Nanobody design against a Nitrososphaera Roadblock/LAMTOR2 protein

A tryptophan on a β-strand marks this site on a Roadblock/LAMTOR2 domain-containing protein from Nitrososphaera sp., with nonpolar residues and an arginine-rich loop nearby. All structures and binding effects described here came from computational prediction, not from experiments.

Target sequence: MAGKNGLCEKIGEMRNVQAVFLVHDGSIVQWKARRGVRTPSPEQMDNVVVQRHMILALARAHEGFLGKFHYNLSRYDDSDILLFDTPAGKKSMLMVMVKKPYELDGLLHEIRGALRDY

Starting nanobody: QVQLQESGGGLVQAGGSLRLSCAASGRTNNIAAMAWFRQTPGKEREFVAAIEWFTGKTLYADSVKGRLTISRGNAKNTVSLQMNVLKPDDTAVYYCAAKEDQDDDAYDYWGQGTQVTVSS

The predicted pose of the binder on its target:
């Protein structure tokens, strides 16, 4: 258990989770994807990381009148992308791809639990 | 189904350099890692180097550390093996390999190989 098996390993085993990426300072430092899941190329993923960090920055800018930000959900035909802050700070981000249908509140509870233990 | 095609092999004098390339095609959007192996006649296939797909983390066999460098290539779904300060002992067929599962030790897909021959 030396590597804590990693946050992404734990989250990647959750029901309906297809892929998960942990980002620190613009770089993917851990990831897990189910066999056969489509993922962007590494170059395309670099762009995705920048774009998703922009979503988080905008959300935090709204906290002054909307209250504390918790997560972002981007919904697509077959999947959702969930986006979280991590305890490591503003330069850290967790991206989770989830195949629909699923129970959102239950999954959020599990992911936030894993993040607390991280 | 992933197909792998190696290129860049050839004949080179000791001390020289070669750059091998491997292009992946087919269902390439679930690759977890790519690697290079090599084999000389009568011996078992030997691990050379690997690179994890998204993190870029690398692993090298001790025998090649400092001389061979695996990196992502400039073209999509391509990896390269830069081979410097080549020795006759580096003579082998070099195989590109790819795996889909981060947790498995085994590689799922293999290229046909490219010959590297280092003359003294």
């Amino acid at each position: 258990m030396a590597g804590k098996n990693g946050l992404c390993e734990k989250i990647g085993e959750m029901r309906n989770v297809q892929a998960v990426f942990l980002v620190h300072d613009g770089s993917i430092v851990q990831w897990k994807a189910r066999r056969g899941v489509r993922t962007p190329s590494p170059e395309q993923m670099d762009n995705v990381v920048v774009q998703r960090h922009m979503i988080l920055a905008l959300a935090r800018a709204h906290e002054g009148f909307l209250g504390k930000f918790h997560y972002n959900l981007s919904r697509y035909d077959d999947s959702d992308i969930l986006l979280f802050d991590t305890p490591a700070g503003k330069k850290s981000m967790l991206m989770v791809m989830v195949k629909k249908p699923y129970e959102l509140d239950g999954l959020l509870h599990e992911i936030r639990g894993a993040l607390r233990d991280y | 189904q992933v197909q792998l095609q190696e290129s860049g092999g050839g004949l080179v004098q000791a001390g020289g350099s070669l750059r091998l390339s491997c292009a992946a095609s087919g269902r390439t959007n679930n690759i977890a890692a790519m690697a290079w192996f090599r084999q000389t006649p009568g011996k078992e296939r030997e691990f050379v180097a690997a690179i994890e797909w998204f993190t870029g983390k690398t692993l090298y066999a001790d025998s090649v550390k400092g001389r061979l460098t695996i990196s992502r290539g400039n073209a999509k779904n391509t990896v390269s093996l830069q081979m410097n300060v080549l020795k006759p002992d580096d003579t082998a067929v070099y195989y590109c390999a790819a795996k889909e599962d981060q947790d498995d030790d085994a590689y799922d897909y293999w290229g046909q190989g490219t010959q590297v021959t280092v003359s003294s």

Numbering runs sequentially along each chain, not by an antibody scheme. Substituted residues are always the binder's, and the residues they contact are the target's. Initially, CDR1 lay along the target's Gly36–Thr39 loop, CDR2 covered Trp31 and its nonpolar neighbors, and an acidic CDR3 faced Lys32 and Arg35.

The first variant combined Glu52→Asp in CDR2 with Asp101→Asn in CDR3. Glu52 had rested against Trp31, while Asp101 had grazed Arg35. Predicted binding was stronger, and this became the best design so far. Asp52 added a hydrogen bond to Trp31, perhaps because its shorter side chain placed the carboxylate better, and Asn101 packed against Arg35.

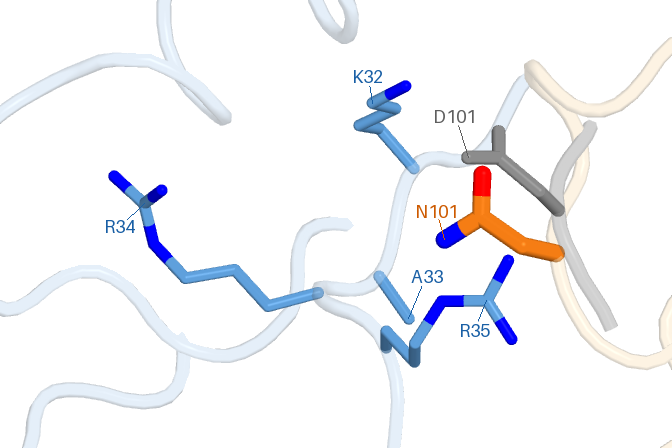
Asp101→Asn near the target's Lys32–Arg35, with the old side chain gray, the new one orange and target residues blue. These views use one predicted model apiece and draw its polar contacts as dashes; only those that persist from model to model count as bonds in the text.

Next came Asn29→Glu and Asn30→Asp in CDR1, with Asp103→Tyr in CDR3. Asn29 had touched Arg38 and hydrogen-bonded to Thr39, Asn30 had brushed Val37 and Thr39, and Asp103 had formed a salt bridge with Lys32 near the like-charged Glu9. The predicted loss was large. No reliable binding pose emerged, leaving the responsible substitution unidentified.

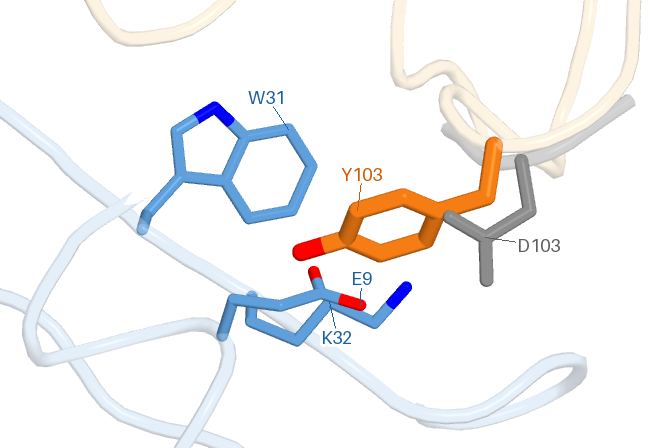
Asp103→Tyr, overlaid on the earlier pose, with the target's Glu9, Trp31 and Lys32.

Asn101→Asp restored the original residue where the asparagine had packed against Arg35. Predicted binding was essentially unchanged, so Asn101 stayed. The aspartate gained a salt bridge to Arg35, whose benefit may have been offset by the cost of shedding water. This reversal also pointed to Asp52 as the source of the first gain.

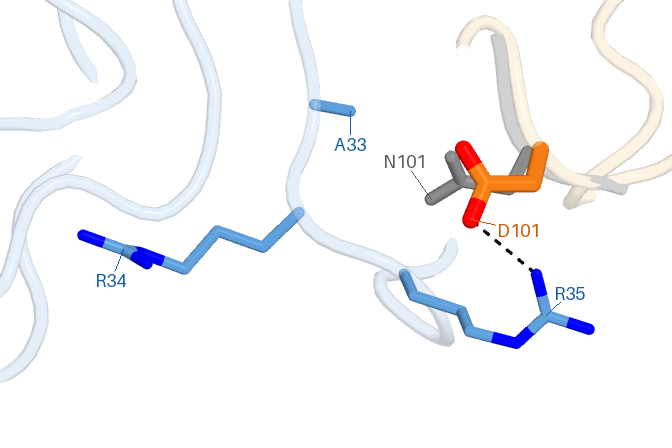
Asn101→Asp beside the target's Ala33, Arg34 and Arg35.

Asn30→Ser shortened a residue that had only skimmed Val37 and Thr39. It made no appreciable difference to predicted binding and was not adopted. Serine just reached Val37, suggesting that little had depended on the asparagine side chain.

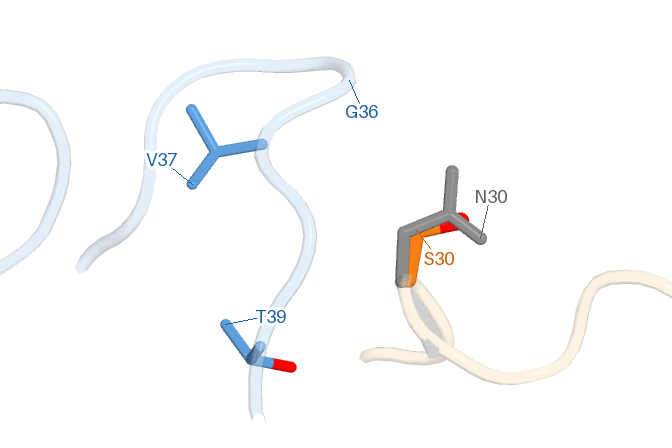
Asn30→Ser with the target's Gly36, Val37 and Thr39.

Asn30→Phe, Trp53→Tyr and Asn101→Glu changed each CDR, replacing a glancing contact with Val37 and Thr39, packing on Pro42 and packing on Arg35, respectively. The variant was predicted to bind more weakly. Phe30 spread across Gly36, Val37 and Arg38, while Tyr53 and Glu101 kept their predecessors' partners, so the contacts did not explain the loss.

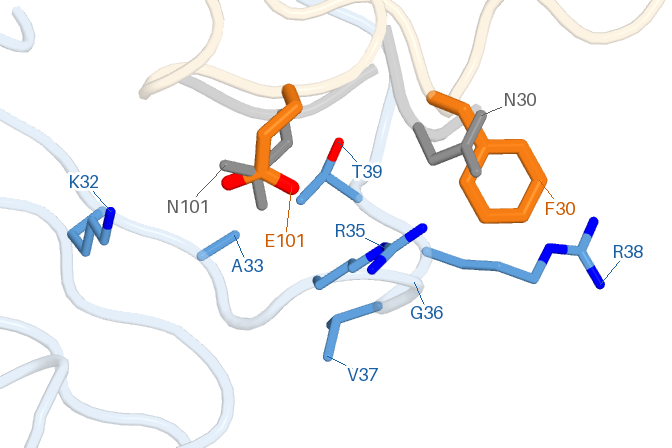
Asn30→Phe and Asn101→Glu along the target's Lys32, Ala33 and Arg35–Thr39.

Asn101→Gln lengthened the amide lying against Arg35, and the accompanying Asp108→Ala removed a charge with no steady target contact. Predicted binding stayed level, and neither was kept. Gln101 gained a hydrogen bond to the Ala33 backbone as the binder's Gln102 lost its own, apparently an even trade. The binder's Asn29 also lost its backbone-to-backbone bond with Thr39.

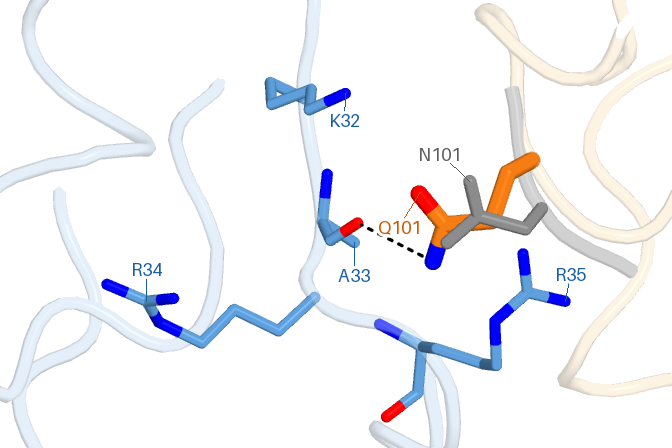
Asn101→Gln next to the target's Lys32–Arg35.

Phe54→His was tried with Gln102→Pro and Asp104→Pro. Phe54 had nestled among Phe21, Ile28, Trp31, Thr39, Pro42 and Met45. Gln102 had packed on Trp31 and Lys32 and hydrogen-bonded to the Trp31 and Ala33 backbone, and Asp104 had paired with Arg35. Predicted binding was much weaker. His54 hydrogen-bonded to Thr39 but no longer reached Pro42 or Met45, Pro102 shifted onto Arg35, and the salt bridges from the binder's positions 103 and 104 disappeared. Poorer nonpolar packing and a proline-distorted CDR3 could both have contributed.

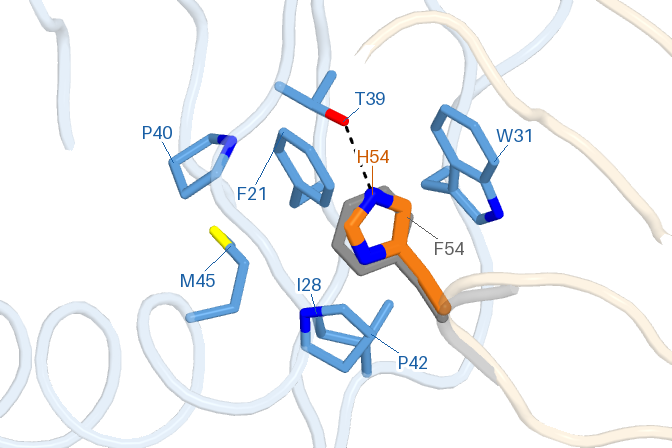
Phe54→His among the target's Phe21, Ile28, Trp31, Thr39, Pro40, Pro42 and Met45.

Asn29→Glu was then paired with Asp103→Leu, replacing the asparagine against Arg38 and Thr39 and the acid bridging to Lys32. The pair was predicted to weaken binding sharply, and no credible complex formed. As in the second variant, glutamate at 29 and loss of the acid at 103 came together, so either could have been responsible.

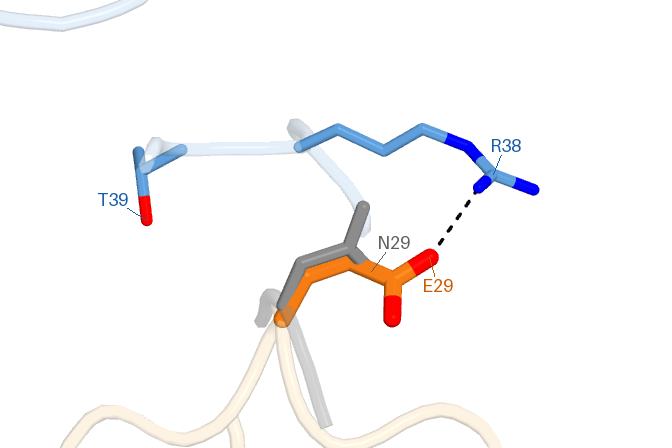
Asn29→Glu with the target's Arg38 and Thr39.

Asn29→Ile, on its own, put a branched nonpolar residue where asparagine had touched Arg38 and bonded to Thr39. It was predicted to strengthen binding and was carried forward. Ile29 itself scarcely met Thr39, but elsewhere in the binder Asn30 gained a hydrogen bond to the Val37 backbone, Phe54 packed on Pro40, and Arg27 no longer sat close to the target's like-charged Arg38. The benefit probably came indirectly, from a resettled CDR1.

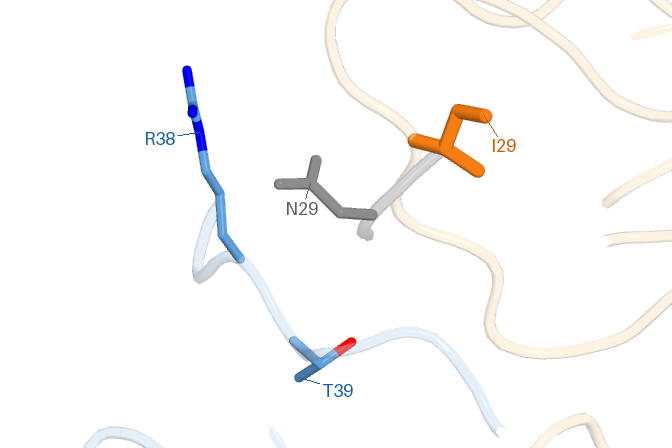
Asn29→Ile beside the target's Arg38 and Thr39.

Thr28→Gln, Asn30→Ser and Thr55→Ile followed. Thr28 had lain against Arg38, Asn30 had bonded to the Val37 backbone, and Thr55 had packed on Ile28 and Val29. Together they gave a predicted gain and became the best design so far. Gln28 only brushed Arg38, Ser30 kept the Val37 bond, and Ile55 extended its packing to Trp31. The backbones of the binder's Ile29 and Ile31 gained hydrogen bonds to Thr39, and its Trp53 bonded to the Pro40 backbone, although its Lys57 lost a bond to Val29. Better nonpolar coverage by Ile55 was a plausible cause, but it was never tested alone.

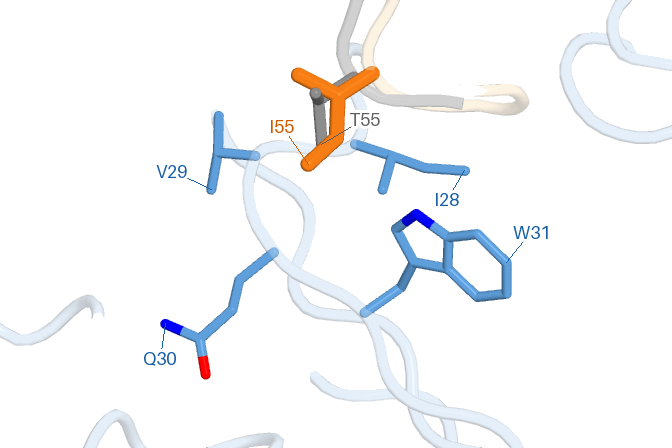
Thr55→Ile against the target's Ile28, Val29, Gln30 and Trp31.

Phe54→Asp swapped the ring seated among Phe21, Ile28, Trp31, Thr39, Pro40, Pro42 and Met45 for a small acid. A large predicted loss followed, with no dependable pose. Aspartate probably could neither fill this largely nonpolar pocket nor find a countercharge there.

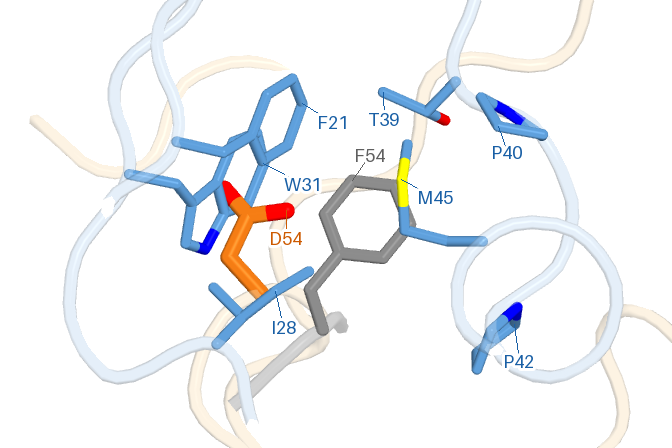
Phe54→Asp, overlaid on the earlier pose, with the target's Phe21, Ile28, Trp31, Thr39, Pro40, Pro42 and Met45.

Phe54→Glu placed a longer acid in the same pocket, while Ala32→Leu enlarged a CDR1 residue that had touched Trp31. This variant was predicted to bind far more weakly, and its placement was uncertain. Losing the ring for a charge likely sufficed, as with aspartate, so the effect of leucine remained unknown.

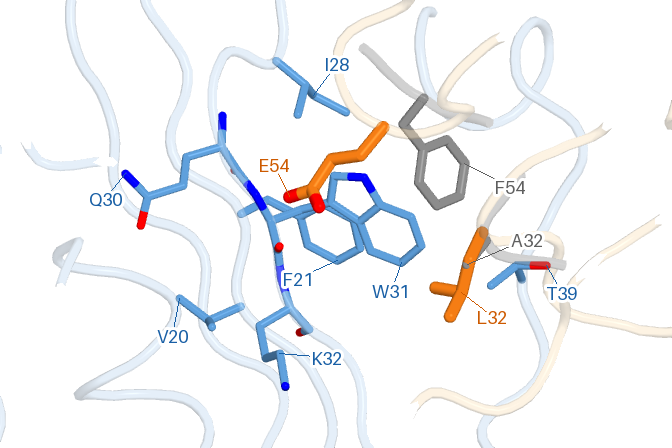
Phe54→Glu and Ala32→Leu, overlaid on the earlier pose, near the target's Phe21, Ile28, Trp31 and Thr39.

Asp52→Ile replaced the carboxylate hydrogen-bonded to Trp31 with a hydrocarbon. Predicted binding fell steeply, and no trustworthy pose was found. The missing bond was unlikely to be the whole reason, since the original glutamate had supported a complex without it. Isoleucine's branched, nonpolar shape may also have fitted poorly here.

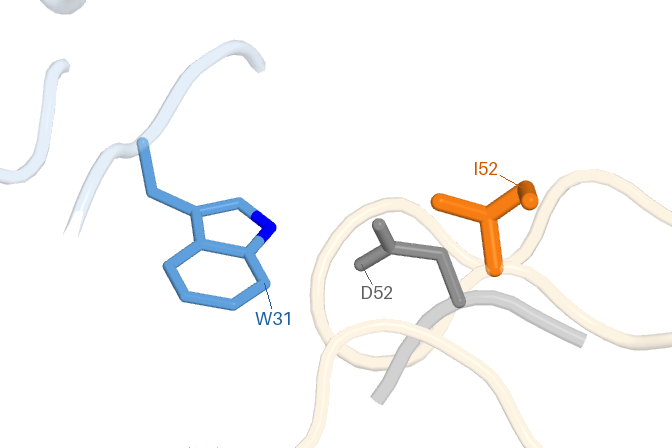
Asp52→Ile beside the target's Trp31.

Asn101→Glu was combined with Gln102→Trp. By now Asn101 was bonding to the Ala33 backbone as well as touching Arg35, and Gln102 still gripped the Trp31–Ala33 strand. Predicted binding was weaker. Glu101 retained only the Arg35 packing, Trp102 found no stable contact, and the binder's Asp103 lost Lys32. A new salt bridge from its Asp108 to Arg35 apparently could not make up for releasing the strand.

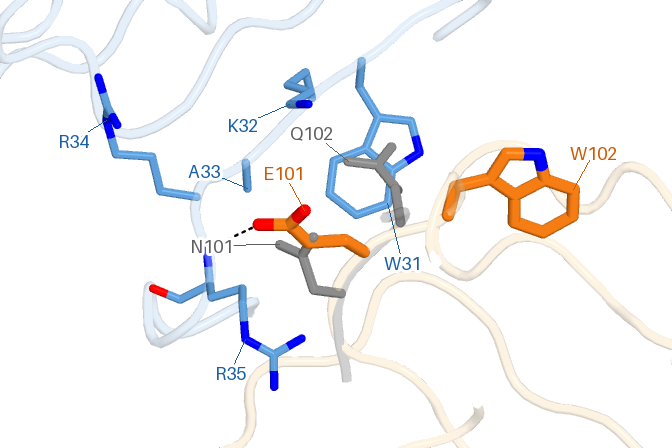
Asn101→Glu and Gln102→Trp with the target's Trp31–Arg35.

Ile29→Tyr, Ile31→Met and Ile55→Asn altered the CDR1 residues whose backbones bonded to Thr39 and the CDR2 residue covering Ile28, Val29 and Trp31. The result was a severe predicted loss, without a convincing pose. A reshaped CDR1 or an amide on the nonpolar patch might have accounted for it, but their effects could not be separated.

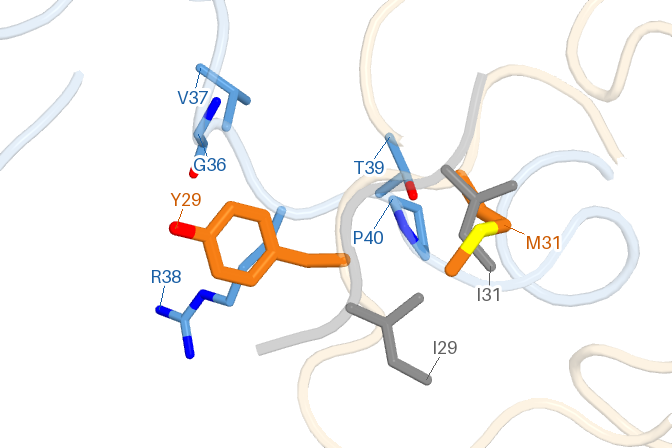
Ile29→Tyr and Ile31→Met, overlaid on the earlier pose, along the target's Gly36–Pro40.

Ile29→Thr came with Glu100→Pro and Gln102→Ser. Ile29 had made a backbone bond to Thr39, Glu100 had grazed Arg35 and Gly36, and Gln102 had held the Trp31–Ala33 strand. The combination was predicted to weaken binding greatly. Thr29 moved onto Gly36, Pro100 and Ser102 both lay against Arg35, and the hydrogen bonds from CDR1 to Thr39 and from position 102 to the strand were gone. Both loops seemed to have slipped, though no single substitution could be blamed.

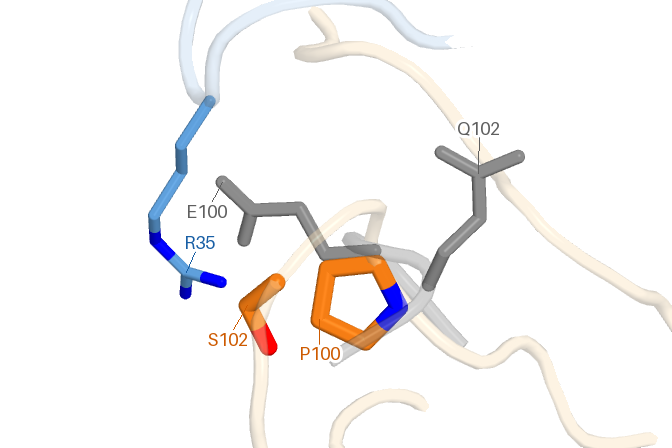
Gln102→Ser and Glu100→Pro beside the target's Arg35, with the earlier binder overlaid on the new pose.

The best design overall carried Thr28→Gln, Asn29→Ile, Asn30→Ser, Glu52→Asp, Thr55→Ile and Asp101→Asn. It was predicted to bind much more tightly than the starting nanobody, with a confidently modelled interface.

Final nanobody: QVQLQESGGGLVQAGGSLRLSCAASGRQISIAAMAWFRQTPGKEREFVAAIDWFIGKTLYADSVKGRLTISRGNAKNTVSLQMNVLKPDDTAVYYCAAKENQDDDAYDYWGQGTQVTVSS

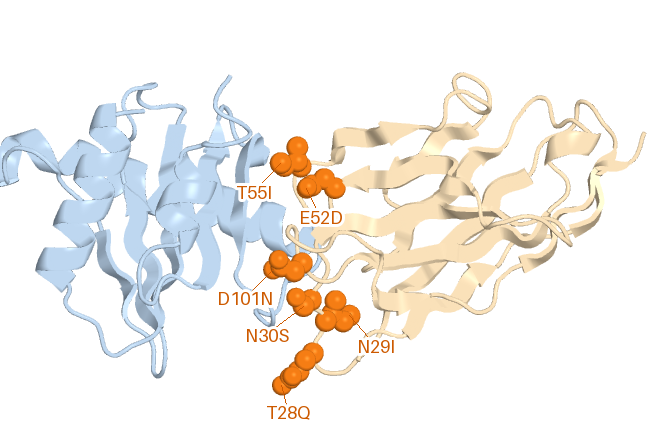
The final complex, with the target pale blue, the binder pale orange and the substituted side chains as orange spheres.

The predictions favored a binder built around the target's Trp31, with phenylalanine at binder position 54 filling the adjacent pocket and a short acid at 52 hydrogen-bonding to the tryptophan. Acids at 54 and isoleucine at 52 were choices to avoid. Isoleucine at 55 suited the Ile28–Val29 patch, though its support came from combined substitutions. In CDR1, isoleucine at 29 was favored, with the loop's backbone bonding to the target's Thr39.

In CDR3, the favored arrangement had glutamine at 102 bonding to the target's strand, and aspartates at 103 and 104 pairing with Lys32 and Arg35. Every variant replacing one of these had weaker predicted binding, always alongside other substitutions, and the same caveat applied to CDR3 prolines and glutamate at 29 or 101. Position 101 accepted asparagine, aspartate or glutamine, and an extra salt bridge to the target's Arg35 brought no predicted gain by itself.